# Side-chain swaps in a minibinder against a DUF4360 protein

The target is a DUF4360 domain-containing protein from Pseudonocardiaceae.

Target sequence: MITTMLALAVALSMQTPTATAADEVPAGRVTVHVVTANGSGCPAGSTEVHVADDNSEFTFTHREGYVAKVGPGADPTDIRKNCQLSLDVRVPSGFTFGIVRAEYSGRISLAAGAQAWQGADYYFQGQTPTARRIHPFTGPQRGDWATADVTDPGSVVYAPCNDHRYFNVNTALRVSAGTSNPQTTASWISMDSPDRNPNGRFRFIWKRC

Starting minibinder: QIISKGELDIDYKETRKMTPEQIKEMIREQLRANGMEVTENLVNFLFPGVQEDLAEYASKSGDARAAQQ

Here is the predicted structure of the unmutated complex.
Amino acid sequence: MITTMLALAVALSMQTPTATAADEVPAGRVTVHVVTANGSGCPAGSTEVHVADDNSEFTFTHREGYVAKVGPGADPTDIRKNCQLSLDVRVPSGFTFGIVRAEYSGRISLAAGAQAWQGADYYFQGQTPTARRIHPFTGPQRGDWATADVTDPGSVVYAPCNDHRYFNVNTALRVSAGTSNPQTTASWISMDSPDRNPNGRFRFIWKRC
Amino acid sequence: QIISKGELDIDYKETRKMTPEQIKEMIREQLRANGMEVTENLVNFLFPGVQEDLAEYASKSGDARAAQQ
């Protein structure tokens, strides 16, 4: 009886150190730094990153310029903006990480008949992205938008143990006038934050090496 | 707060094997699965974006192979 309960406790304890939900967050230091930010939507030096005090997530903020637009005064190339972030994620010894949830937010203003989308893909340096999640929006609407890309914990791709790789996040914004009149009416979608609210929020999931 | 009407999952490996018409039909199927209205205007907006994303994926795949040296 007691031995069986101890064996069950040991089995549960052995399962607890494995990479499961974020309830097992390493206590050591976690840092995230922008190595590069490249794209029409993220000027150099305009992207900030912050790691939560409890190591459960990191956020990024695009301070300016990440706006796709159509309408009066817009350049034809403004209908598409992108940002390729390469992030140096450092984690405590004996752990590696994956991302189980990525949340994005920004502002939008679409005329009736206009359309936009926000999309992202993710991969570790030396690998290729496998898919893009795309979130379409249709007008008329104006205000704050938010999206989330969620991965089942069993499907998470982890950073390789003992082989440090940058984490790459590729985002894009697109807009079209659609059936609206771009000669008189502007439509746009943004993922920047002059007030410094985060535009991205990435939840870690941990695995022991 | 504005929530997107739904999400499309564009698998690069599978989608790169498709013809343009197969890509458009995949877009229509995913719009339907999300309960979104399927219109020619929306499909024609999404389709060129998927094609551009596939081209960008091909470029990054070349960079990824070079990093494996």

Every structure here is a computed model of binder and target, and every binding outcome is a prediction rather than a measurement.

## Step 1: I10->V

For the I10->V variant, the predicted binding affinity holds steady. Binder I10 sits in a strand, where its backbone hydrogen-bonds to target R132 and its side chain rests against target I134. Valine, one carbon shorter, keeps the backbone bond but no longer reaches I134. Both residues are beta-branched and suit a strand, so the backbone pairing may matter more here than the extra packing. The starting design remains the baseline, the best design so far, on which the next swap is made.

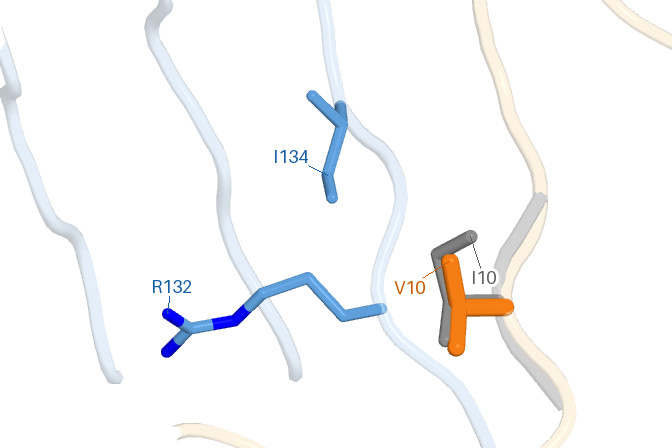
I10->V beside target R132 and I134, with the old side chain in gray, the new one in orange and target residues in blue. These views use one predicted model apiece and draw its polar contacts as dashes; the text goes by what most predictions agree on, which may be fewer bonds.

## Step 2: I3->K

Introducing I3->K into the binder raises its predicted affinity for the target. In its loop near the binder's N-terminus, I3 only grazes target A146. Lysine brushes both A146 and F137 but forms no salt bridge, so the contacts do not explain the gain. One possibility is that a charged side chain suits this lightly engaged position better than a hydrophobic one. K3 joins the baseline.

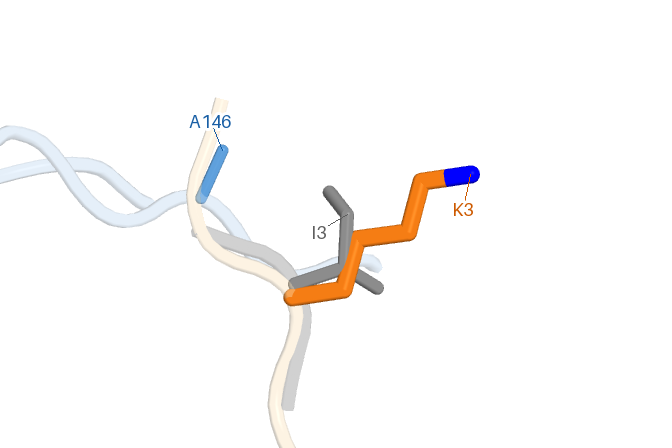
I3->K near target A146.

## Step 3: F45->Y

If you make F45->Y in this binder, predicted binding to the target goes down sharply. From the binder's third helix, F45 nestles among target Q115, A116, W117, R174, V175 and S176. Tyrosine still meets Q115, W117 and S176 but loses the others, and a backbone hydrogen bond between binder N41 and target Q115 disappears too. The added hydroxyl probably needs room or a polar partner that this site does not offer, displacing the ring. The baseline keeps F45.

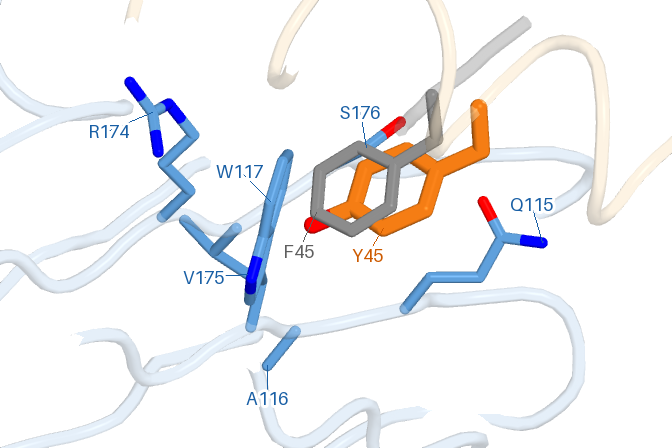
F45->Y among target Q115, A116, W117, R174, V175 and S176.

## Step 4: L8->V

According to the prediction, L8->V makes the binder worse at holding the target. L8 belongs to the binder's strand, bonding through its backbone to target I134 and leaning its side chain on target P136. Valine preserves the backbone bond but falls short of P136, and the neighboring salt bridge from binder E7 to target R133 is lost. Leucine's reach to the nonpolar proline ring seems to help seat this end of the strand. L8 stays.

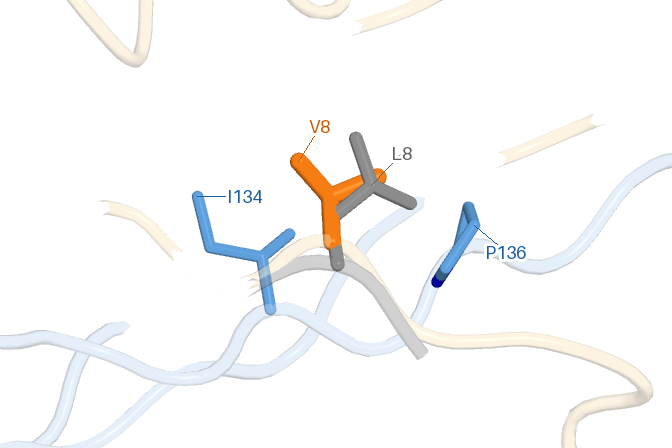
L8->V beside target I134 and P136.

## Step 5: A64->L

Grafting A64->L onto the baseline leaves its predicted grip on the target essentially unchanged. A64, in the binder's fourth helix, makes only glancing contact with target G126, Q127 and T128. The larger leucine settles against T128, but a hydrophobic contact with this small polar residue at the rim of the interface apparently adds little. The swap is not carried forward.

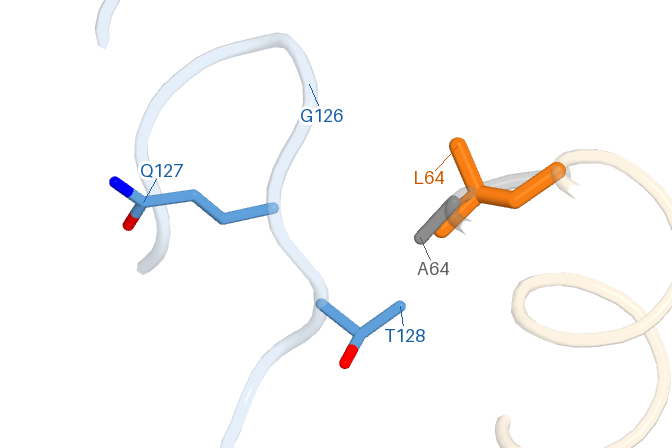
A64->L near target G126, Q127 and T128.

## Step 6: K5->Y

Against the baseline, K5->Y is predicted to leave the design a much poorer binder. Lysine and tyrosine alike merely skim target P136 from the binder's N-terminal loop, so the local contacts do not account for the drop. Farther away, binder E56 loses its salt bridge to target R80. That may reflect a shift in how the whole binder sits, though the cause is unclear. The baseline retains K5.

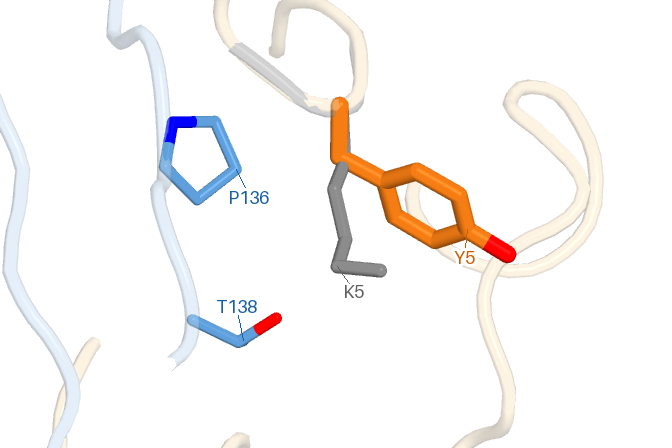
K5->Y near target P136 and T138.

## Step 7: G49->L

For the G49->L variant, the predicted binding affinity declines steeply. G49 lies in the binder's third helix, just within reach of target W117 and R174. Leucine presses against both, but binder L46 loses its own contact with W117. Glycine's lack of a side chain probably lets the helix lie close to the target, while leucine props it away. A new contact can come at the expense of an existing one, and G49 is kept.

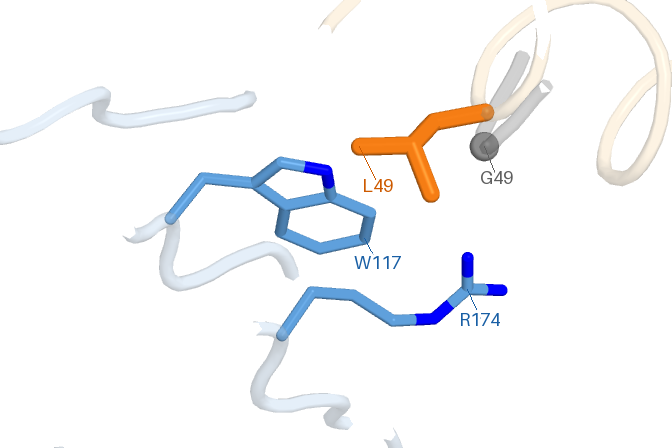
G49->L facing target W117 and R174.

## Step 8: S4->P

Introducing S4->P into the binder raises its affinity for the target in the prediction. S4, in the N-terminal loop, lies against target H135 and F137. Proline keeps both contacts and also reaches target T147. Its nonpolar ring is a good partner for aromatic side chains, and by restricting the backbone it may hold the loop in its bound shape. The baseline now carries I3->K + S4->P.

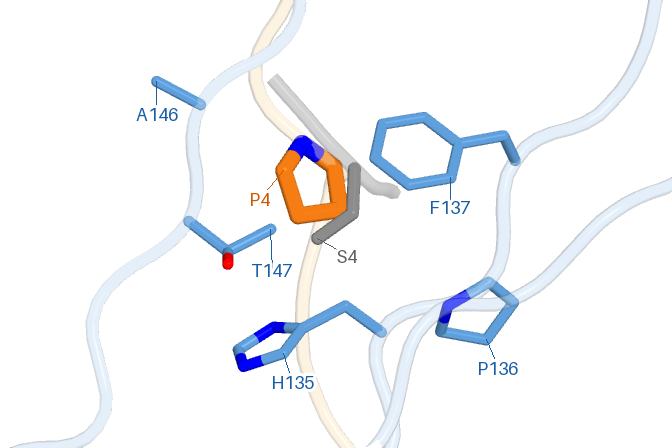
S4->P beside target H135, P136, F137, A146 and T147.

## Step 9: M36->E

If you make M36->E in this binder, binding to the target is expected to go down by a wide margin. M36 extends from a binder loop to touch target P136, the same residue that binder L8 meets. Glutamate finds no lasting contact with the target, and the backbone hydrogen bond between binder N41 and target Q115 is lost. A proline ring offers a carboxylate nothing to pair with, which likely explains why the nonpolar methionine fares better. M36 remains.

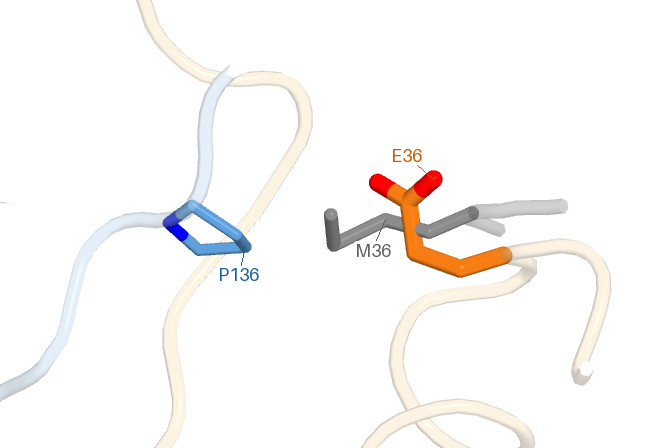
M36->E near target P136.

## Step 10: Y12->D

According to the prediction, Y12->D makes the binder far worse at holding the target. Y12, in the binder's first helix, spreads across target P129, T130, A131 and R132. It also touches and hydrogen-bonds to target D121, while its backbone bonds to T130. With aspartate, the model cannot place the binder reliably, so the new contacts are unknown. Plausibly, removing the ring sacrifices broad packing, and the added negative charge is unwelcome near D121. The baseline holds on to Y12.

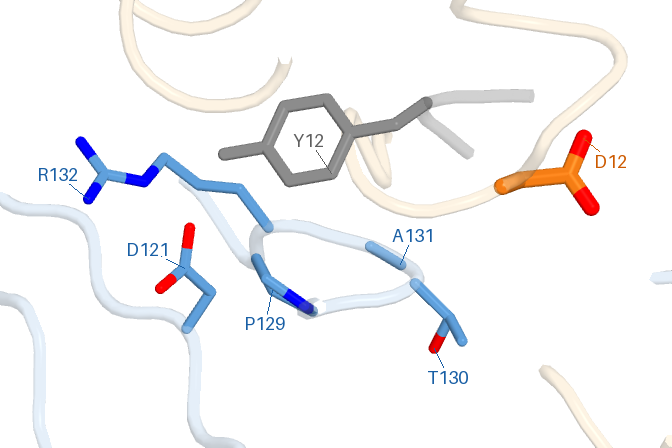
Y12->D, laid onto the earlier design's pose, with target D121, P129, T130, A131 and R132.

## Step 11: I2->N

Grafting I2->N onto the baseline loosens its predicted grip on the target. Binder I2 tucks in among target F137 and the stretch from Q141 to W145, with backbone hydrogen bonds to target D144 and A146. Asparagine maintains none of these, and binder P4 also comes away from target H135 and F137. The hydrophobic isoleucine appears to pin down the N-terminal loop in a way that a polar amide cannot. I2 is retained.

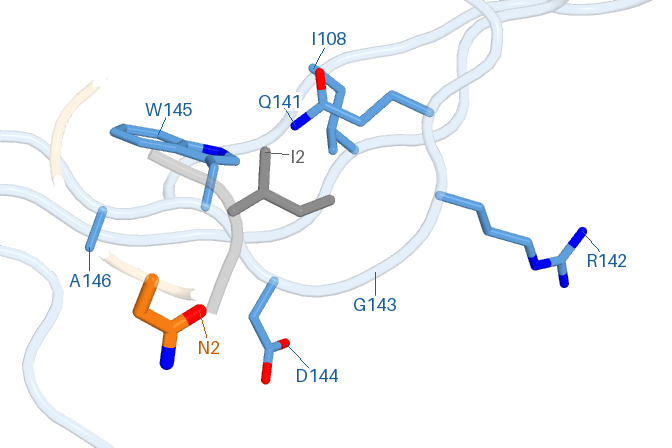
I2->N with target I108, Q141, R142, G143, D144, W145 and A146.

## Step 12: Y57->W

Against the baseline, Y57->W is predicted to leave the design a better binder. From the binder's third helix, Y57 only brushes target T128 and P129. Tryptophan rests against P129 and hydrogen-bonds to its backbone, a natural fit for an indole, which combines a broad face with an NH donor. Elsewhere, binder N41 gains a hydrogen bond to the backbone of target G113, while binder E52 loses its salt bridge to target R80. The closer fit at P129 is a likely source of the net gain, and the baseline becomes I3->K + S4->P + Y57->W.

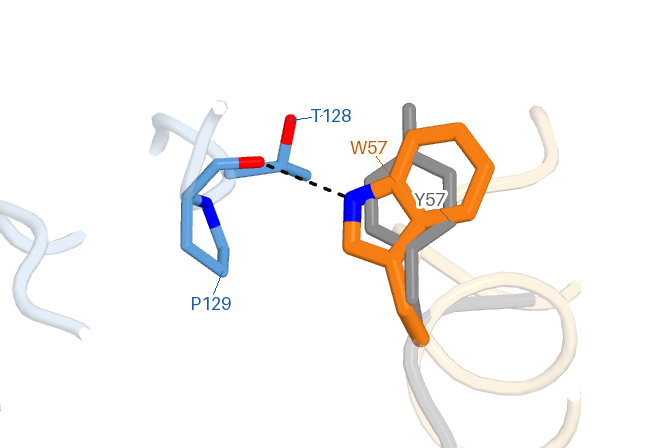
Y57->W beside target T128 and P129.

## Step 13: Y12->F

For the Y12->F variant, the computed binding affinity holds steady. In this baseline, binder Y12 hydrogen-bonds to target D121 and R132. Phenylalanine gives up those bonds and the contact with D121, yet still covers target P129 through R132 and keeps the backbone bond to T130. Set beside the aspartate result, this suggests that the ring does most of the work and the hydroxyl is dispensable. With no gain, Y12 stays.

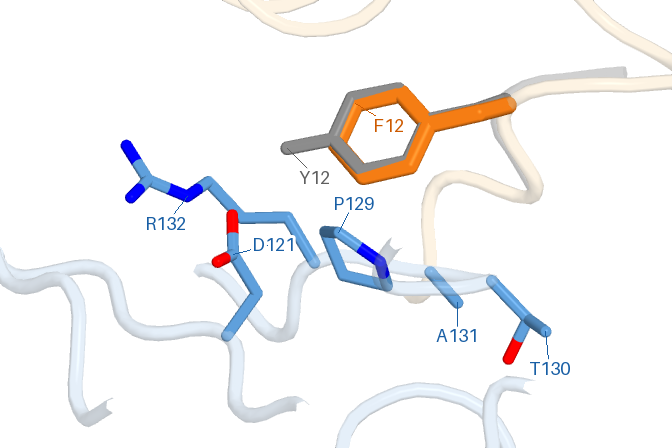
Y12->F against target D121, P129, T130, A131 and R132.

## Step 14: F45->R

Introducing F45->R into the binder greatly lowers its predicted affinity for the target. Of the target residues surrounding binder F45, arginine keeps only W117 and S176. Binder N41 also loses its hydrogen bonds to target G113 and Q115. A flexible, positive side chain is probably a poor match for a site that includes target R174. Since the uncharged tyrosine also fares badly, however, the broader requirement seems to be phenylalanine's shape and nonpolar tip. F45 remains in the baseline.

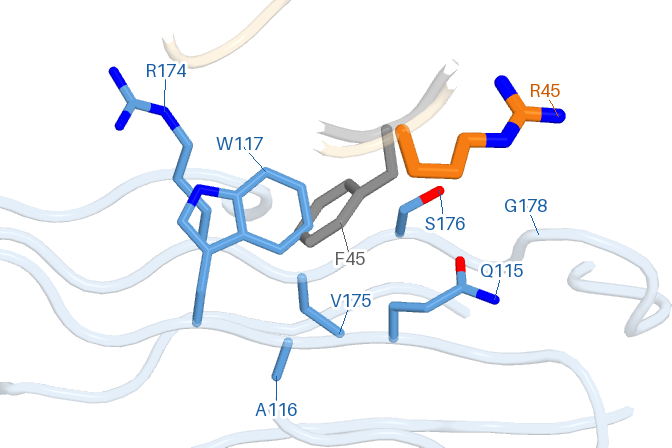
F45->R among target Q115, A116, W117, R174, V175, S176 and G178.

## Step 15: I10->V

If you make I10->V in the current baseline, predicted binding to the target stays put. As in step 1, valine preserves the backbone bond to target R132 and gives up contact with target I134. This time binder L42 also slips off target T138, without evident cost. The same outcome in two backgrounds supports the idea that this strand position tolerates a slightly smaller side chain. I10 is left in place.

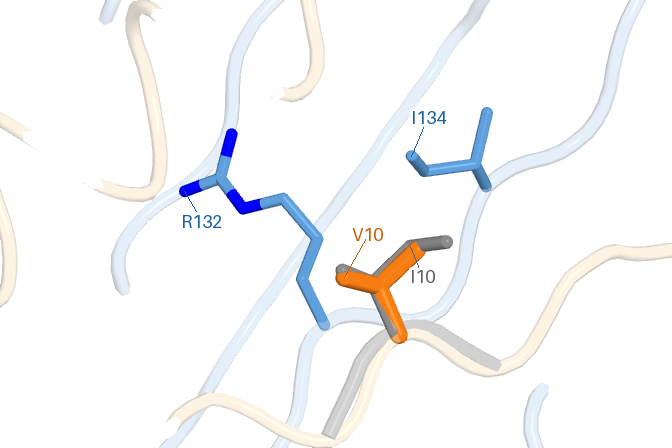
I10->V in the updated baseline, beside target R132 and I134.

## Step 16: D9->T

According to the prediction, D9->T makes the binder no better or worse at holding the target. D9, in the binder's strand, lies against target R133 and forms a salt bridge with it. Threonine keeps the contact without the charge pairing, while binder E52 regains its salt bridge to target R80. These changes may offset each other, or binder E7, which also pairs with R133, may make D9's charge redundant. The swap is not adopted.

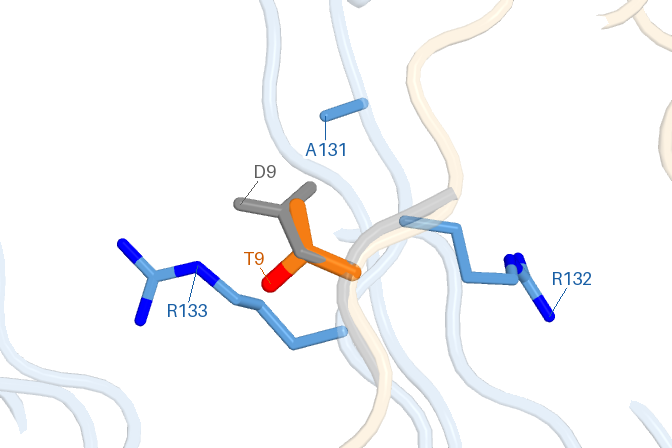
D9->T beside target A131, R132 and R133.

## The resulting design

The best design overall carries I3->K + S4->P + Y57->W. It is predicted to bind far better than the starting design, and its interface is modeled with confidence.

Final sequence: QIKPKGELDIDYKETRKMTPEQIKEMIREQLRANGMEVTENLVNFLFPGVQEDLAEWASKSGDARAAQQ

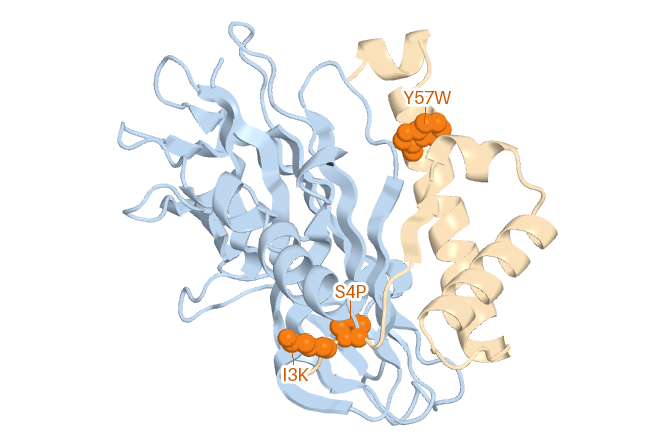
The whole final complex, with the target in pale blue, the binder in pale orange and side chains that differ from the start as orange spheres.

## What this target wants from a binder

The predictions favor a binder strand that pairs with the target backbone at R132 and I134, supported by well-fitted nonpolar side chains. Binder I2 anchors the N-terminal loop near target F137 and W145, helped by proline at position 4, while L8 and M36 cover target P136. Binder position 12 needs an aromatic ring, with or without a hydroxyl. In the third helix, the models prefer phenylalanine at 45 and glycine at 49, both facing target W117 and R174, and tryptophan at 57 against target P129. Acidic binder residues E52, D53 and E56 pair with target arginines, though no swap tests them directly.

Lysine is favored at binder positions 3 and 5, for reasons the contacts leave open, and positions 9, 10 and 64 tolerate the swaps tried. The changes to avoid, by these predictions, are polar or charged replacements at 2 and 36, loss of the ring at 12, a polar tip at 45, a shorter side chain at 8, tyrosine at 5 and added bulk at 49.